# Binding the strand edge and helical face of PncC with a minibinder

An exposed β-strand offers backbone groups that need hydrogen-bond partners, while a neighbouring helix can mix oily side chains with charged ones that are costly to strip of water. This site on the bacterial nicotinamide-nucleotide amidohydrolase PncC posed both problems, and a 63-residue minibinder met it with a strand and a helix of its own.

Target sequence: MPSLKQMASPIGGLLKERGQTVSVSESATGGLISAALLSLPGASTYFVGGATVYTQIARRGILRFNDAQVQMQGSTEQYATLAAATIREILGTDWAIGESGAAGPGGNRYGNPAGYVALAVVGPSSATRVLQTDNDDREKNMWIFAQFALELLYDTVRES

Starting binder sequence: GRPVVFRRRSRYTIRDGRHVLRFTITADTDRDGNTTPTVEADSDAQLRRFPRLVRILAAFEAS

Nothing was measured in a laboratory: all structures were predicted, and each effect was judged by a computed interface score. Every round mutated the working design, meaning the best binder so far, and was compared with it.

## Round 1: glutamate in place of Ile14, lysine in place of Arg52

Predicted affinity fell sharply, and the pair was dropped. On the binder's first strand, Ile14 had rested against target Arg129 and Phe148, while Arg52 on its helix had formed a salt bridge with target Glu151. The variant could not be placed reliably, so its contacts were unknown. Burying a carboxylate beside Phe148 was a plausible cost, but the mutations were not separated.

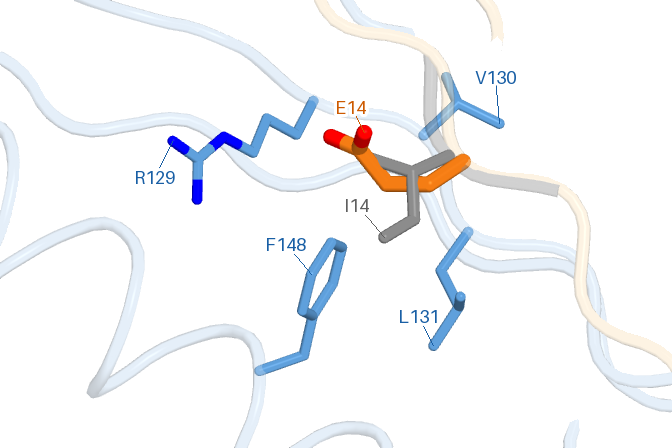
Glutamate in place of Ile14, with the old side chain gray, the new one orange, and target Arg129, Val130, Leu131 and Phe148 blue. These views use one predicted model apiece and draw its polar contacts as dashes; some don't hold up in repeat predictions, and the text doesn't count them.

## Round 2: tyrosine in place of Phe60

The modelled interface improved greatly, and Tyr60 entered the working design. Phenylalanine at this helix position had touched target Met1 and Ile144. Tyrosine kept those partners, reached Pro2 and Trp143, and hydrogen-bonded to Gln147, while binder Leu57 gained contact with target Ile144. The hydroxyl probably anchored the ring at the polar rim of a nonpolar patch.

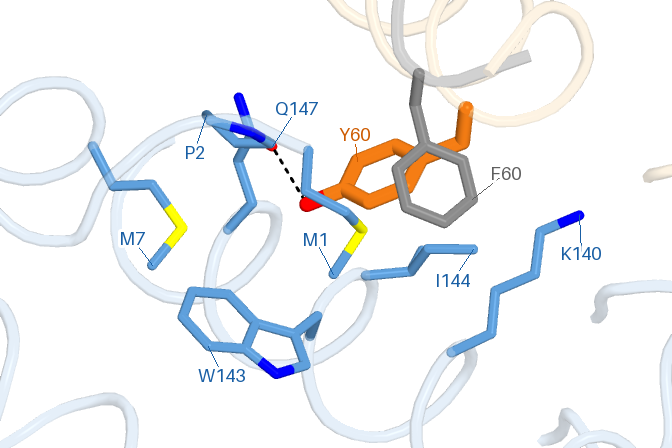
Tyrosine in place of Phe60, with target residues including Met1, Pro2, Trp143, Ile144 and Gln147.

## Round 3: serine in place of Arg52, methionine in place of Leu53

This helix variant was inferior by the score and was set aside. Serine hydrogen-bonded to target Glu151, replacing arginine's salt bridge and packing. Methionine kept leucine's contacts with target Arg129, Phe148 and Glu151, but binder Tyr60 lost its bond to target Gln147. The missing charge pair may have mattered, although neither mutation was tested alone.

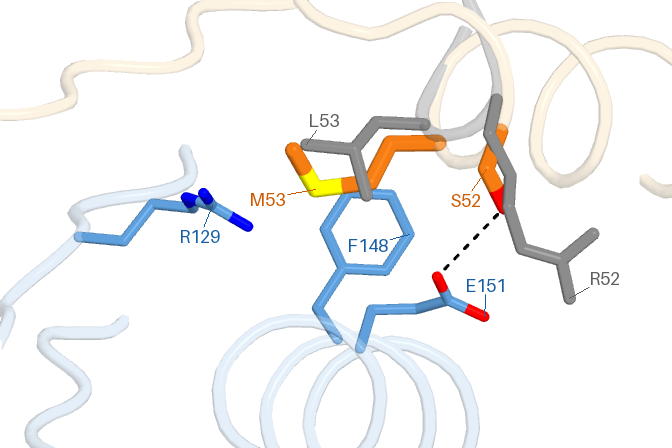
Serine in place of Arg52 and methionine in place of Leu53, with target Arg129, Phe148 and Glu151.

## Round 4: arginine in place of Asn34

The mutation was predicted to be neutral and was not kept. Neither side chain at this position on the binder's third strand made lasting contact with the target. Binder Tyr60 gained interactions with target Trp143 and Gln147, without evident benefit.

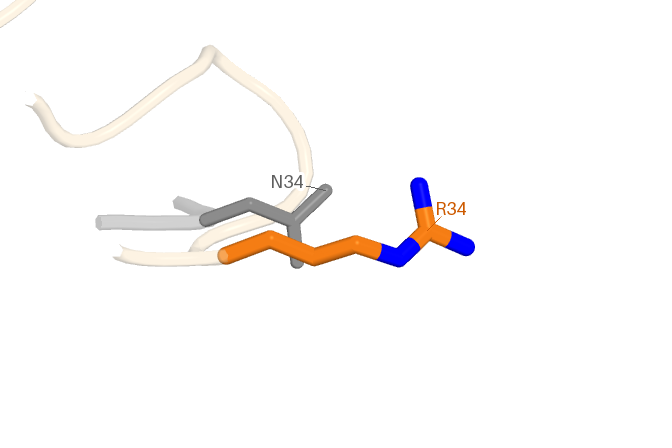
Arginine in place of Asn34, with no target residue near enough to draw.

## Round 5: proline in place of Arg11

Computed binding held about level, so Arg11 stayed. Its backbone hydrogen bond with target Asp134 gave way to proline packing against the same loop residue, and binder Leu57 lost contact with target Ile144. This part of the strand pairing appeared forgiving.

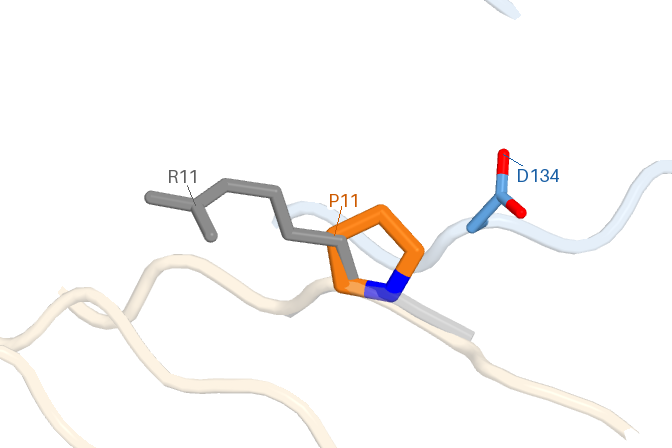
Proline in place of Arg11, beside target Asp134.

## Round 6: tyrosine in place of Arg15, phenylalanine in place of Tyr60

The modelled interface deteriorated severely, and neither mutation was retained. Tyr15 preserved the backbone bond and packing with target Val130 but lost arginine's salt bridge to Glu77. Phe60 left tyrosine's partners for target Asn135 and Lys140. Undoing round 2 probably explained much of the decline, leaving the share of position 15 uncertain.

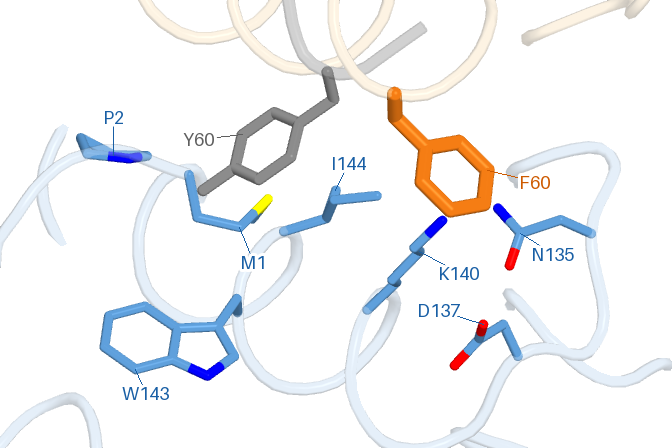
Phenylalanine in place of Tyr60, with target residues including Met1, Asn135, Lys140, Trp143 and Ile144.

## Round 7: glutamine in place of Glu61

Predicted affinity was essentially unchanged, and Glu61 remained. Glutamine gave up this helix position's salt bridge to target Lys140, while binder Tyr60 gained a backbone hydrogen bond with that lysine. Exposed salt bridges often contribute little because water competes for both charges, which may have applied here.

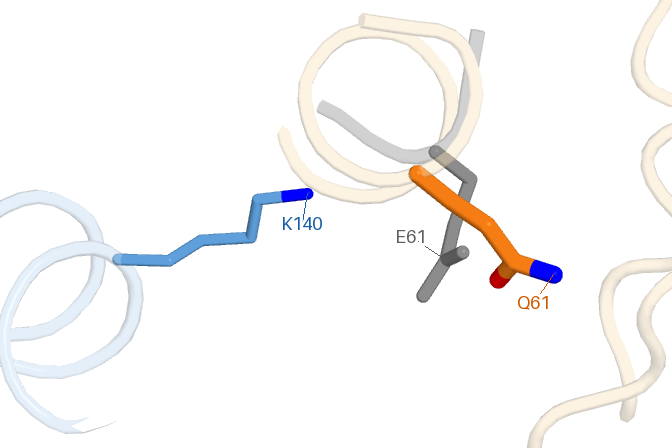
Glutamine in place of Glu61, near target Lys140.

## Round 8: proline in place of Asp16

Computed binding went down steeply, and the proline was discarded. Asp16 had formed a salt bridge with target Arg129, whereas proline found no stable partner. Binder Leu53 also lost touch with that arginine, and binder Tyr60 lost its bond to target Gln147. Either the missing charge or proline's constraint on the strand could have been responsible.

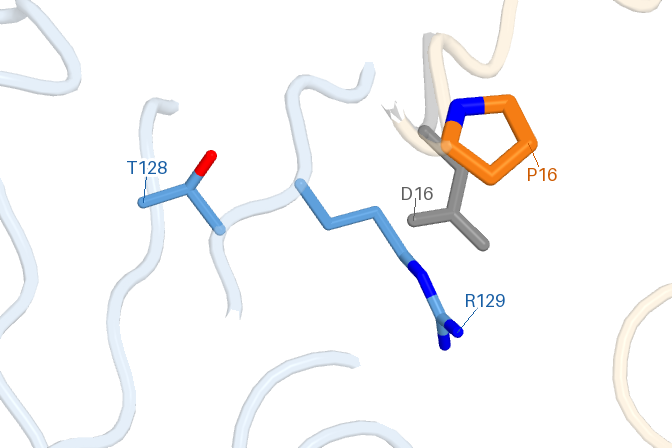
Proline in place of Asp16, with target Thr128 and Arg129.

## Round 9: isoleucine in place of Leu57

This mutation was predicted to be strongly deleterious and was not adopted. Leucine had touched target Ile144 and Phe148, but isoleucine reached only Phe148, and the bond from binder Tyr60 to target Gln147 disappeared. Isoleucine branches closer to the backbone, so the helix probably needed leucine's shape as well as its oiliness.

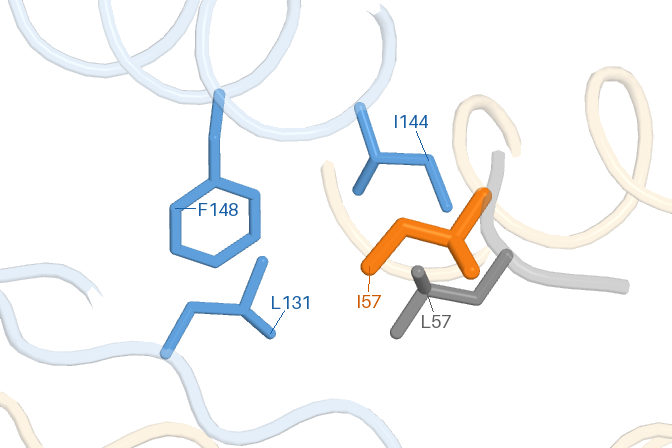
Isoleucine in place of Leu57, with target Leu131, Ile144 and Phe148.

## Round 10: alanine in place of Ile56

Predicted affinity fell, so the helix kept Ile56. Isoleucine had lain against target Gln147 and Glu151, and alanine retained only Gln147. Binder Ile14 and Leu53 also lost contact with target Arg129, as did binder Leu57 with target Phe148. The smaller side chain seemed to loosen the surrounding packing.

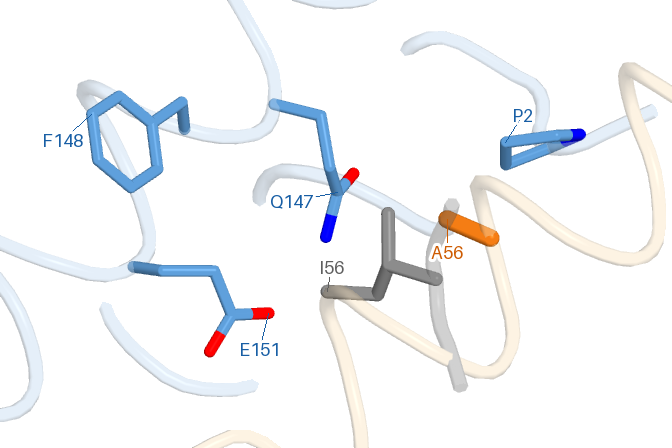
Alanine in place of Ile56, with target Pro2, Gln147, Phe148 and Glu151.

## Round 11: tyrosine in place of Leu53

By the score, the variant was far inferior, and Leu53 stayed. Tyrosine maintained leucine's contacts with target Arg129, Phe148 and Glu151, adding hydrogen bonds to Arg129, Asp155 and the backbone of Glu151 and Leu152. These contacts did not explain the loss. Crowding, or the cost of taking a hydroxyl out of water, may have outweighed them.

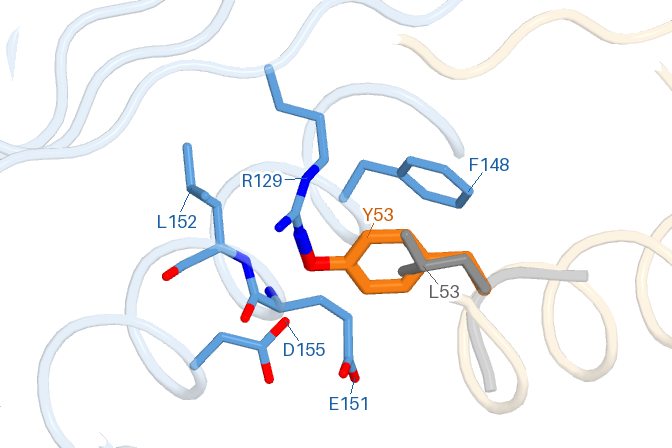
Tyrosine in place of Leu53, with target Arg129, Phe148, Glu151, Leu152 and Asp155.

## Round 12: alanine in place of Arg55, methionine in place of Ala58

Computed binding went up, and both mutations joined the working design. Neither helix position touched the target consistently, before or after. Among the shifts elsewhere, binder Ile56 gained contact with target Phe148, and binder Glu61 lost its salt bridge to target Lys140. The benefit was presumably indirect and could not be assigned to either mutation.

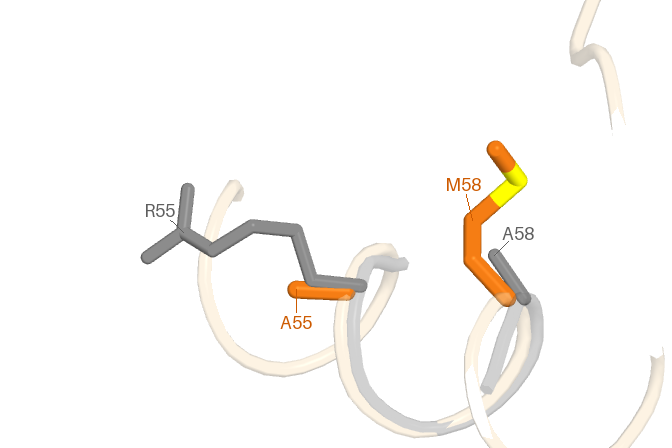
Alanine in place of Arg55 and methionine in place of Ala58, with no target residue close enough to show.

## Round 13: glycine in place of Pro51

The mutation was predicted to be beneficial and was carried forward. Neither residue engaged the target, but neighbouring binder Arg52 gained a salt bridge to target Asp155 while nearing the like-charged Arg129. Binder Asp16 also packed against that arginine. Removing proline's rigid ring may have let the helix settle differently.

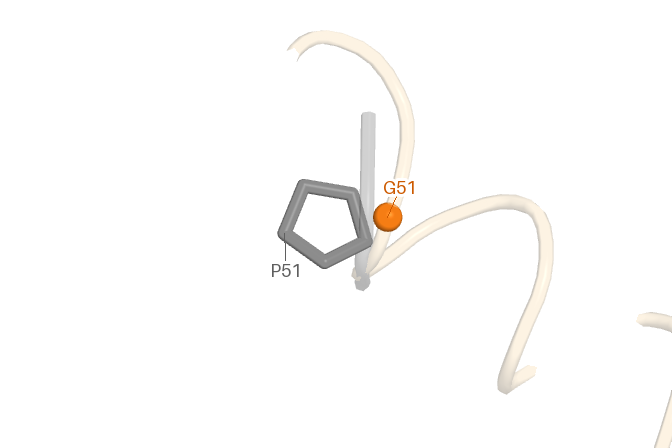
Glycine in place of Pro51, with no target residue within drawing range.

## Round 14: valine in place of Thr13

The two designs were comparable by the score, and Thr13 was retained. Valine kept the backbone hydrogen bond with target Gln132 and added packing there, while binder Arg11 lost its backbone pairing with target Asp134. Threonine and valine are both β-branched and suit strands, which probably made them interchangeable.

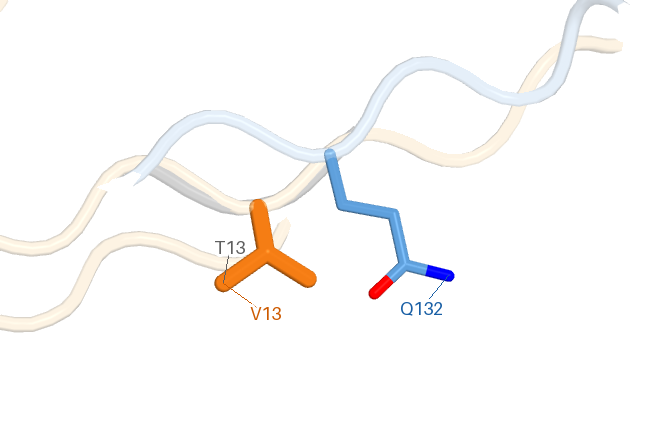
Valine in place of Thr13, beside target Gln132.

## Round 15: alanine in place of Ile14

The modelled interface deteriorated markedly, and alanine was rejected. Isoleucine's packing against target Arg129 and Phe148 gave way to glancing contact with Val130 and Leu131. Binder Leu53 also lost target Arg129 and Glu151, suggesting that this strand residue's bulk supported the helix's contacts too.

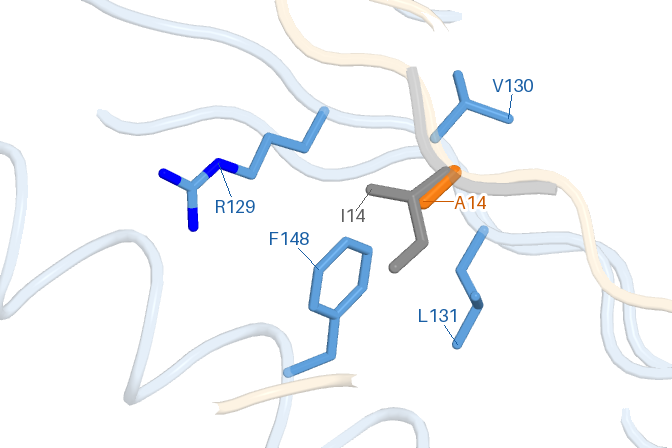
Alanine in place of Ile14, with target Arg129, Val130, Leu131 and Phe148.

## Round 16: asparagine in place of Ser10

Computed binding hardly moved, leaving the working design as it was. Serine had only grazed target Asp134, whereas asparagine hydrogen-bonded to its backbone. At this peripheral strand position, the new bond may simply have replaced one with water.

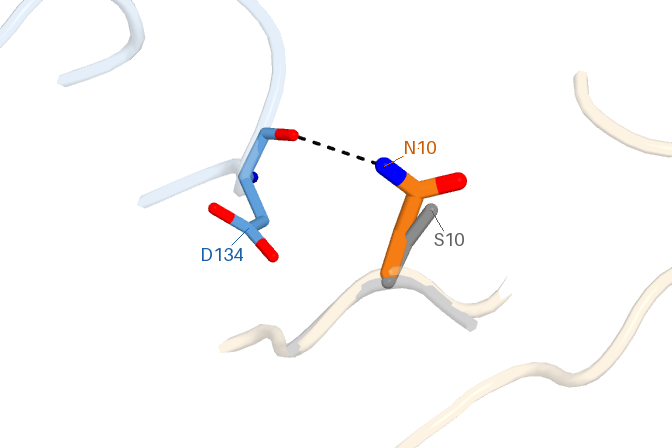
Asparagine in place of Ser10, beside target Asp134.

## Round 17: methionine in place of Tyr12, tyrosine in place of Leu53

Together these were predicted to be deleterious, and both were dropped. Met12 preserved the strand's contact with target Thr133. Tyr53 again added hydrogen bonds to target Arg129 and Asp155, while binder Arg11 lost backbone pairing with target Asp134. Round 11 pointed to Tyr53 as the likely cause. The milder decline could not be credited to Met12, because the working design had also changed.

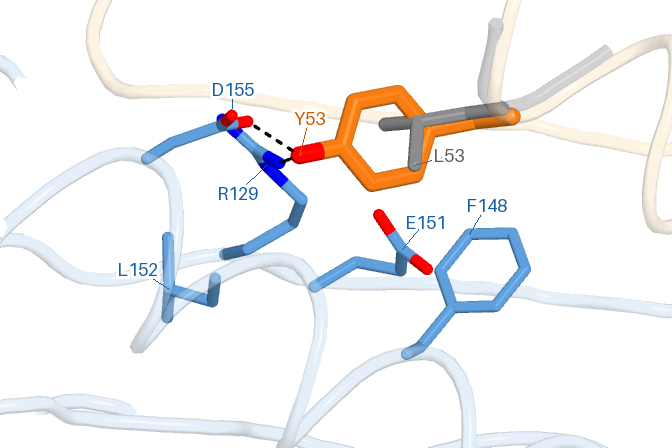
Tyrosine in place of Leu53, among target Arg129, Phe148, Glu151, Leu152 and Asp155.

## Round 18: glycine in place of Ile14

Predicted affinity fell a long way, and Ile14 stayed. Lacking a side chain, glycine lost target Arg129 and Phe148 and merely brushed Val130. Binder Leu53 shed the same contacts as in round 15. Glutamate, alanine and glycine were all consistent with a need for nonpolar bulk here.

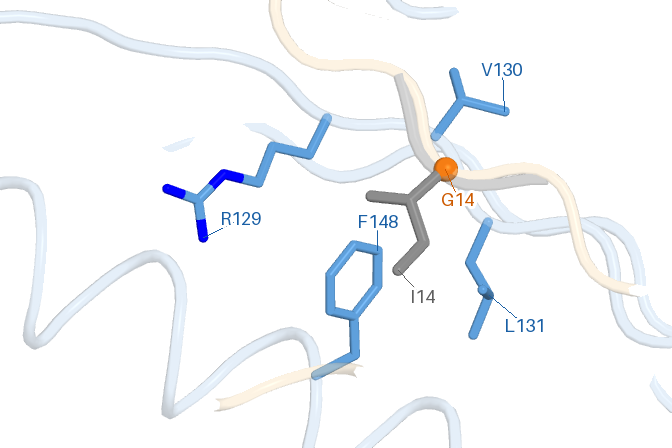
Glycine in place of Ile14, with target Arg129, Val130, Leu131 and Phe148.

## The resulting design and what the target favored

The best design was the working design from round 13, far superior to the start by the score and with a confidently predicted interface. It carried glycine in place of Pro51, alanine in place of Arg55, methionine in place of Ala58 and tyrosine in place of Phe60.

Final binder sequence: GRPVVFRRRSRYTIRDGRHVLRFTITADTDRDGNTTPTVEADSDAQLRRFGRLVAILMAYEAS

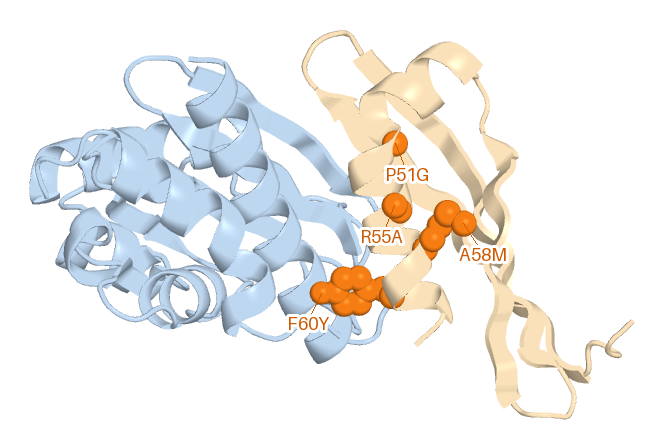
The whole final complex, with the target pale blue, the binder pale orange, and side chains that differ from the start as orange spheres.

The predictions favored a binder strand whose backbone paired with target Val130, Gln132 and Asp134, beside a nonpolar cluster of binder Ile14, Leu53 and Leu57 around target Phe148. Along the binder helix, they preferred isoleucine's bulk at position 56 and a tyrosine at 60, able both to pack and to hydrogen-bond with target Gln147. They also appeared to favor an acid at binder position 16 facing target Arg129, and arginine at 52 facing target Glu151 and Asp155.

Binder positions 10, 11, 13, 34 and 61 tolerated the mutations tried, and some changes to helix residues outside the interface helped. The predictions argued against shrinking binder positions 14 or 56, proline at 16, tyrosine at 53, isoleucine at 57 and, probably, a charge at 14. Overall, they favored preserving the fit of the nonpolar cluster over adding hydrogen bonds within it.